User: What surface does this 65-residue minibinder cover on the glycolipid-binding domain-containing protein from Micromonospora?

Target: MQINVTRWLSLVTRDAVASATASVGTTGPDGTVQHLSEHRLAAPGLLRWSYTVRDADGEVHRRCDGRHLVQVSGDGEQLSSPVPEEDSRDDPRYFYSWPAVVDAWLVELLRPVDLLSRVVVSAVTEPDATGLVHIDASPLGNEPSPYNGFALPDRRRLRIVLDPERGCLVAVTVSRVDRPPLTCRLTEFG

Starting binder: GWVKVVVVYRRPDGRLRIIRLYKREERADAVVRAVEAGDNSPMATPYNDTDGLEALAVKVVPVNL

Structure prediction before any mutation:
């Protein structure tokens, strides 16, 4: 197995996304797909963004304009919190940025290094006919954390589909013991 | 401000390990120089043992808030 490290470094991060949509679903053994949730983000910057998630229980909208973080409930009630100032010891504004607030299912597709730093890669293919790279990986670490996203250390295995030219993941499939696999797929990006 | 420092490592068994840490911007050049010289200590944490890792590449990415 040979890895082109320049290709890997092109995946490091992004701060802005014009638009992105991801769909989370399961696929049964007969190929039937069950949709579980849809995630949408527009983020001209780390602190300027809007995000919607919809699942069977409803829809939540959150946005930040650089000065306030706003959440809108299904009944239209708005909750607003001011974005704090940076101080000399840390930068609490990070907790209002989209990578900190948006569900990891979408964030990790848009920032591959966030996922790849939490796994051990066992296989990487050459690019396929469409230029996509397929990666087999397993979670690093032994303890569950709410921040582990796709890489929960519960014996799951990951199949990651990387688009090295765009610097994003187009799909992550999570195989779990005794459960249908979950796939998160980037359905719109641009 | 802050930056992300990302290092692609090879493990002794040949598999890849990628470590990403947030560092103060002022420290970034020193971390890169150390890693390029084979000194992985700036990337070690209580939860990331870097013994035996061979650095293949390092990159610094600004965090623009």

Expert: Its three strands lie across target helices bearing V5, W8, L9, T13, V113 and L116, and its second strand pairs with the target's backbone at V121. All structures and binding effects described here are computed predictions, not laboratory measurements.

User: What do the binder mutations R20Q and Y22F do?

Expert: Both lie on the second strand. R20 touches target V113 and forms a salt bridge with D114, but sits near the positive R111 and R118; Y22 grazes target Y94 and R111. The mutant is far superior by the score and becomes the running best. Q20 hydrogen-bonds to target D114 and S117, and F22 rests against target Y94. Relief of charge repulsion may help, though neither mutation is tested alone.

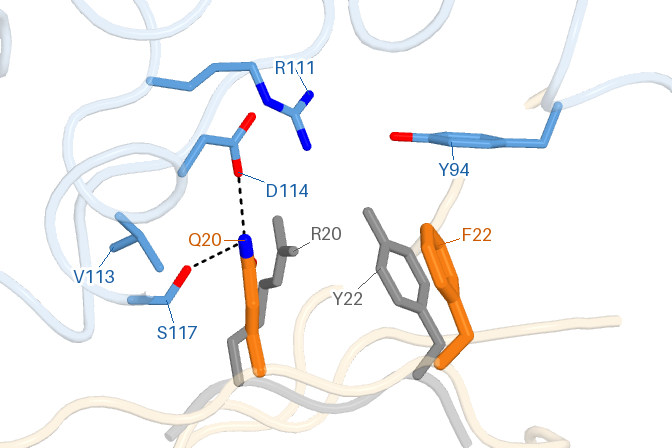
R20Q and Y22F near target Y94, R111, D114 and S117, with old side chains gray, new ones orange and target residues blue. Throughout, dashed lines are the polar contacts of just the one model drawn; the description keeps to bonds found in a majority of the models.

User: What about adding K23V and N48D?

Expert: Neither K23, on the second strand, nor N48, in a loop, has a lasting target contact. By the score this pair is superior, so both are kept. V23 stays off the target and D48 only brushes target L140. Binder V6 and V8 gain helix contacts while other contacts disappear, leaving the cause unclear.

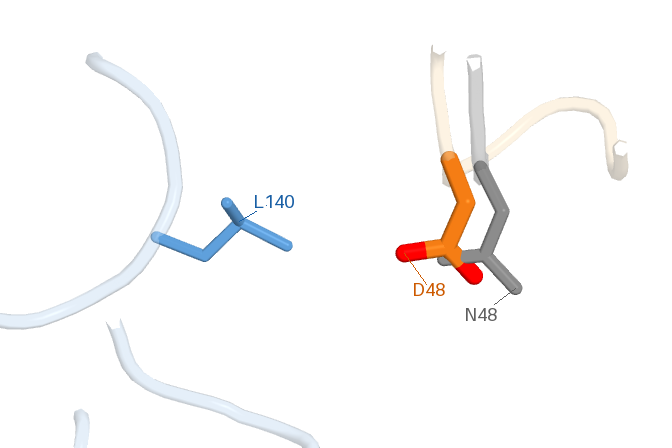
N48D beside target L140.

User: And R27K with K59E?

Expert: R27, in the binder's helix, is away from the interface; K59, on the third strand, lies against target L9 and hydrogen-bonds to T13. The result is inferior to the running best by the score. E59 still reaches L9 but loses the hydrogen bond, which may contribute.

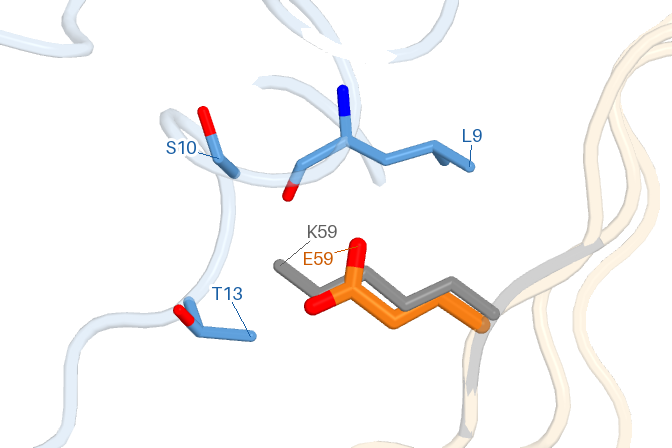
K59E with target L9, S10 and T13.

User: How do K4F, R11D and R24K fare?

Expert: On the first strand, K4 sits near target R111 and R11 leans on target V120; second-strand R24 skims target S88 and R89. This mutant is far inferior by the score. No reliable placement is predicted, so there are no new contacts to explain why.

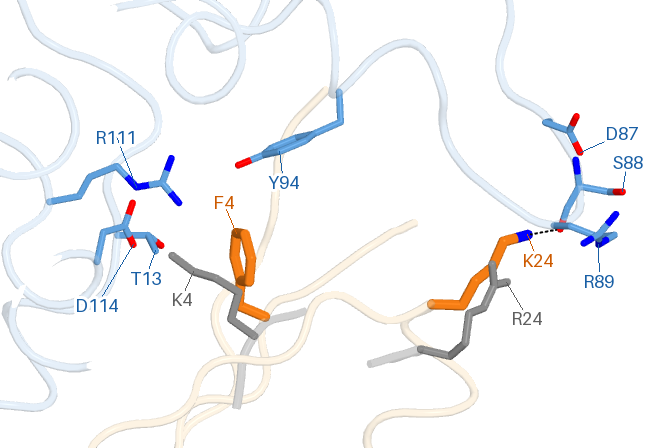
K4F and R24K with target T13, S88, R89 and R111.

User: What happens with R10H and L65R?

Expert: First-strand R10 has no regular partner, while terminal L65 nestles among target L46, L47, D91, R93 and Y94. The score rates the mutant far inferior. Neither new residue holds a target contact. Putting a charge on a partly hydrophobic patch plausibly releases the binder's tail.

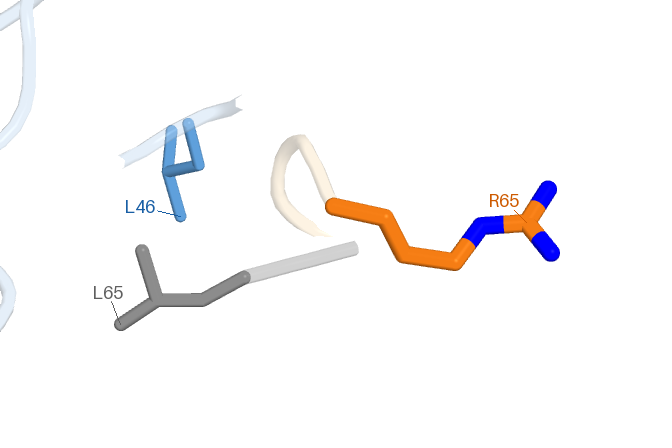
L65R near target L46, with the old binder laid onto the new pose.

User: Suppose the mutations are R11Y and R15Y?

Expert: Both arginines touch target V120, and R15, on the second strand, also meets target S122. The pair proves inferior by the score. The tyrosines keep those same partners, so the local contacts do not explain the decline.

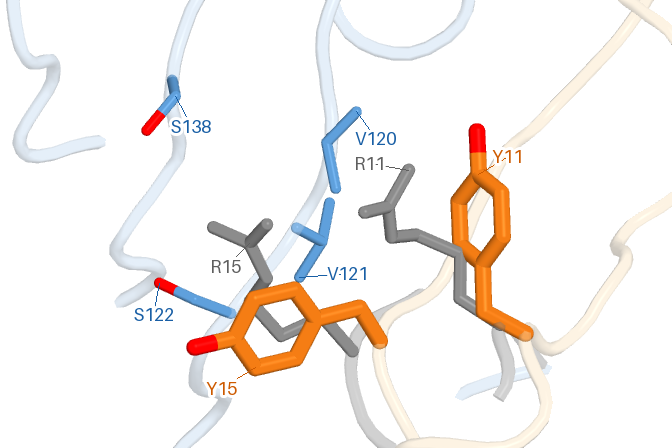
R15Y and R11Y near target V120, V121 and S122.

User: What about R11F and R15A at those positions?

Expert: The starting point is again two arginines covering target V120, one also reaching S122. By the score, the mutant is far inferior. F11 has no stable contact, and A15 only grazes target V120 and V121. Losing cover over this target strand may explain a larger drop than with the tyrosines.

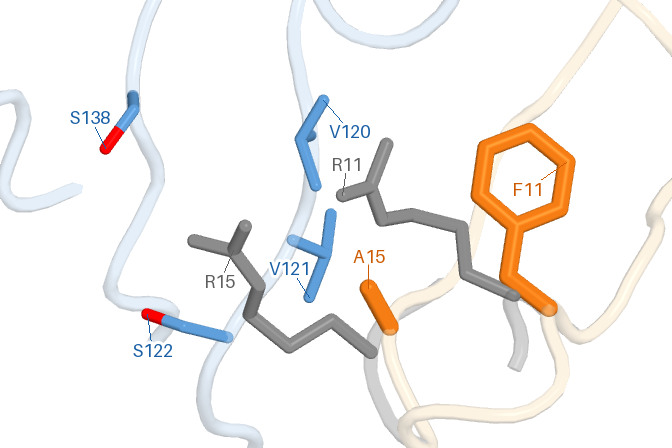
R15A and R11F near target V120, V121 and S122.

User: How does L56V with N64L compare?

Expert: Third-strand L56 rests on target V5, and N64, in the tail, brushes target L46. This combination is far inferior to the running best by the score. V56 still meets V5, and L64 lightly touches target D15 and L46. Elsewhere binder V6 loses target L9 and T13, suggesting poorer seating, but the size of the drop is unexplained.

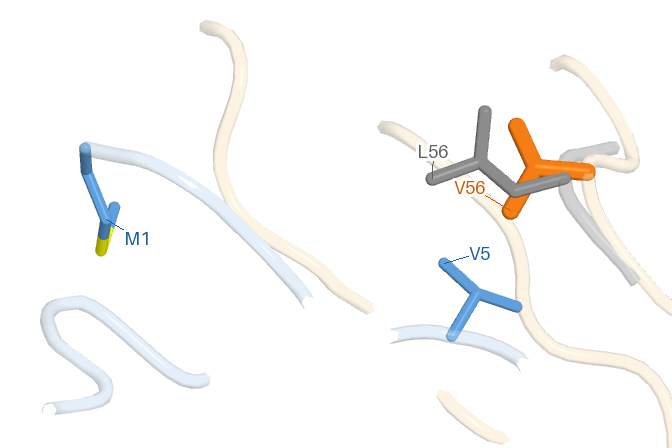
L56V with target M1 and V5.

User: What follows from V6D, I18V and V61I?

Expert: These span all three strands. V6 touches target L9, T13 and V113; I18 meets target W8 and L116; V61 meets target T13. The mutant comes out far inferior by the score. The binder docks differently, with D6 forming a salt bridge to target R62 and V18 against target R62 and V101. Burying aspartate in the original hydrophobic site would probably be costly.

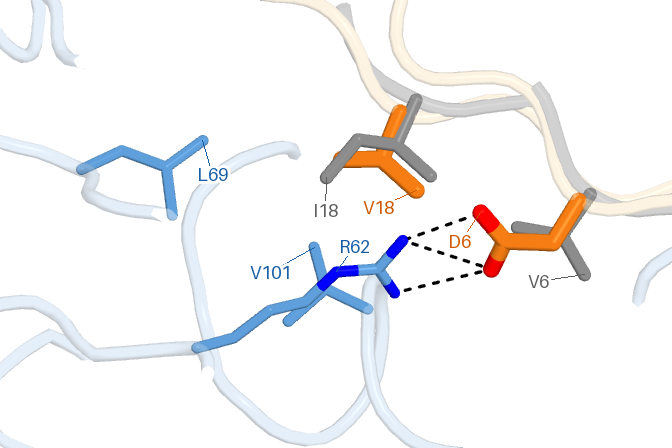
I18V and V6D with target R62, L69 and V101, the old binder laid onto the new pose.

User: And I18Y, Q20S and K59Y?

Expert: I18 sits on target W8 and L116, Q20 hydrogen-bonds to target D114, and K59 to target T13. By the score, this trio is far inferior. The prediction settles on no dependable complex. Tyrosine might crowd the isoleucine's site, and serine might be too short for D114, but the effects cannot be separated.

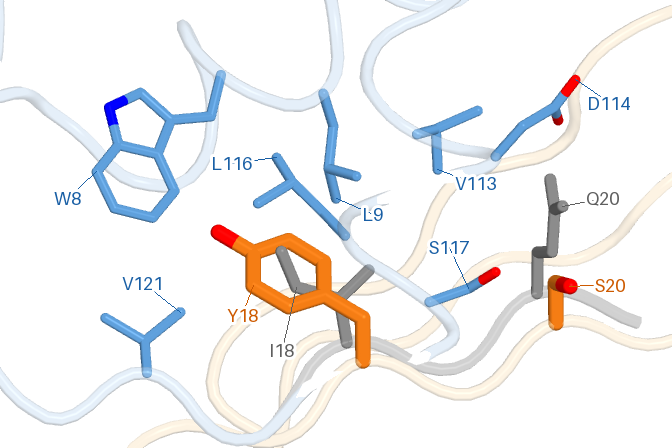
I18Y and Q20S with target W8, D114, L116 and S117.

User: What do K4R and V8T give?

Expert: K4 lies near target R111, and V8, also on the first strand, contacts target V5 and L9. They give a mutant far inferior by the score. The binder relocates, with R4 pairing with target D103 and T8 hydrogen-bonding to target Q71. Threonine is about valine's size, but its hydroxyl may suit the original nonpolar patch poorly.

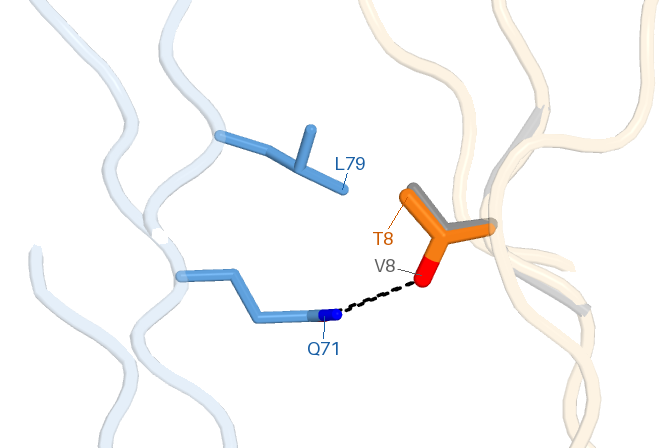
V8T with target Q71 and L79, the old binder laid onto the new pose.

User: How about Q20Y, F22Y and L65Y?

Expert: Q20 contacts target V113, D114 and S117, F22 now only skims target Y94, and L65 occupies the patch around target L46. The score places this mutant as far inferior. The tyrosines make hydrogen bonds, Y20 to target R111 and D114, Y22 to target D15 and R111, and Y65 to target R93. However, the binder shifts, pulling its V6 off target T13 and V113 and its V8 off target V5. The polar gains apparently fail to repay the lost central packing.

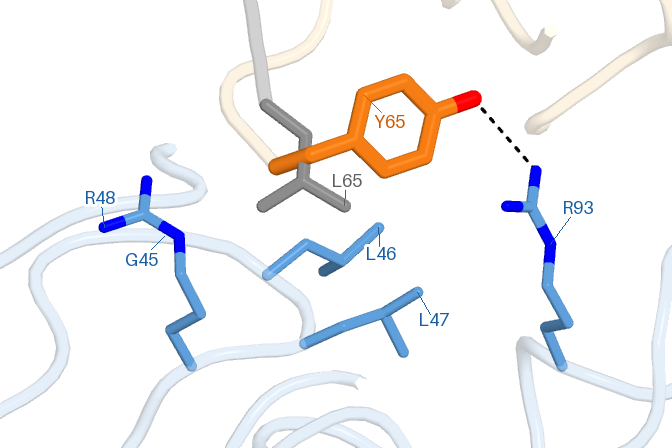
L65Y with target L46, L47, R48 and R93, the old binder laid onto the new pose.

User: What comes of R17Y, I18P and Y47F?

Expert: Second-strand R17 hydrogen-bonds to the backbone of target S117 and touches L140; I18 covers target W8 and L116; loop residue Y47 has no consistent partner. The outcome is far inferior by the score, with no trustworthy docking. Proline lacks a backbone amide hydrogen and fits strands poorly, so it may distort the edge that pairs with the target.

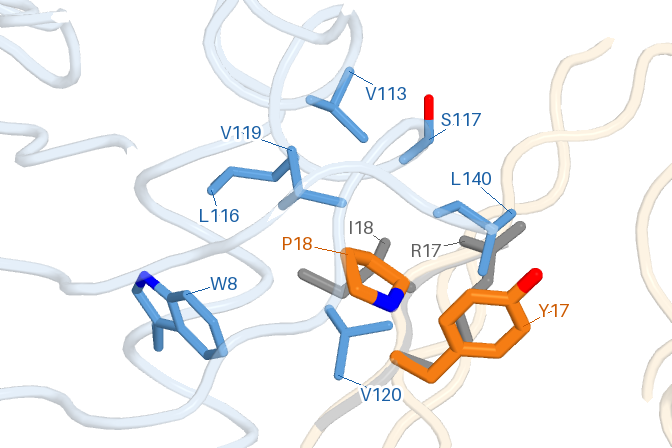
I18P and R17Y with target W8, L116, S117 and L140, the mutant laid onto the earlier design's pose.

User: And V8L, R27D and T45D?

Expert: V8 touches target V5 and L9, while helix residue R27 and loop residue T45 make no sustained contact. This mutant is superior by the score and becomes the running best. L8 reaches target W8 as well, and binder Y47 and A57 settle against target L140 and L9, respectively. Fuller hydrophobic packing is a likely reason, although the aspartates, both off the interface, could contribute through overall charge.

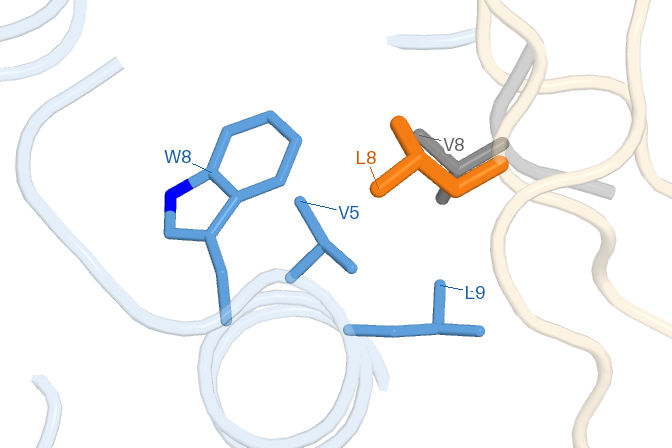
V8L with target V5, W8 and L9.

User: What do F22Y and K59R do on that background?

Expert: Here F22 lies against target P92 and R93, and K59 against target L9. The mutant is about level by the score, so the running best stands. Y22 adds a hydrogen bond to target R111 and R59 one to target T13, while binder A57 loses target L9. The new bonds may merely replace bonds to water.

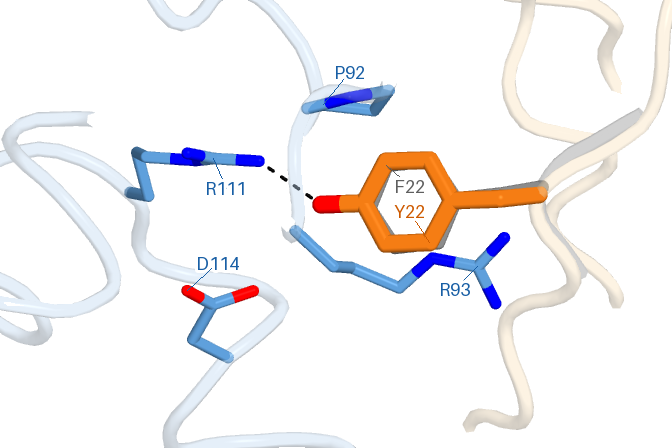
F22Y with target P92, R93, R111 and D114.

User: Which design is best overall?

Expert: The one carrying R20Q, Y22F, K23V, N48D, V8L, R27D and T45D. It is far superior to the start by the score, and its interface is predicted with confidence.

Final binder: GWVKVVVLYRRPDGRLRIIQLFVREEDADAVVRAVEAGDNSPMADPYDDTDGLEALAVKVVPVNL

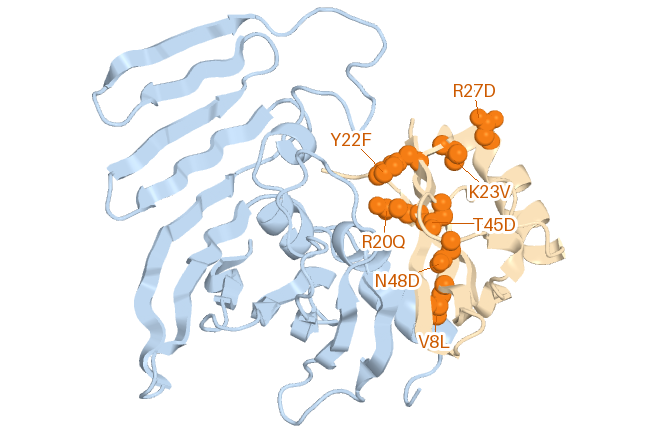
The final complex, with the target pale blue, the binder pale orange and side chains that differ from the start as orange spheres.

User: What does this target want from a binder?

Expert: Because the mutations come in groups, individual preferences are inferences. The predictions favor an aliphatic centre: binder V6 on target T13 and V113, L8 on target V5, W8 and L9, and I18 on target W8 and L116. Beside it, they favor a neutral hydrogen-bonding Q20, which reaches target D114 without bringing positive charge near R111 and R118. Binder position 22 appears to accept either phenylalanine or tyrosine.

At the edges, they favor an intact second strand, with binder L16 and R17 bonding to the target's backbone, arginines at binder positions 11 and 15 over target V120, and leucine at binder position 65 against target L46. They disfavor polar or charged groups in the hydrophobic centre, proline in the pairing strand, a charged side chain at the tail's tip, and extra hydrogen bonds gained at the expense of central packing.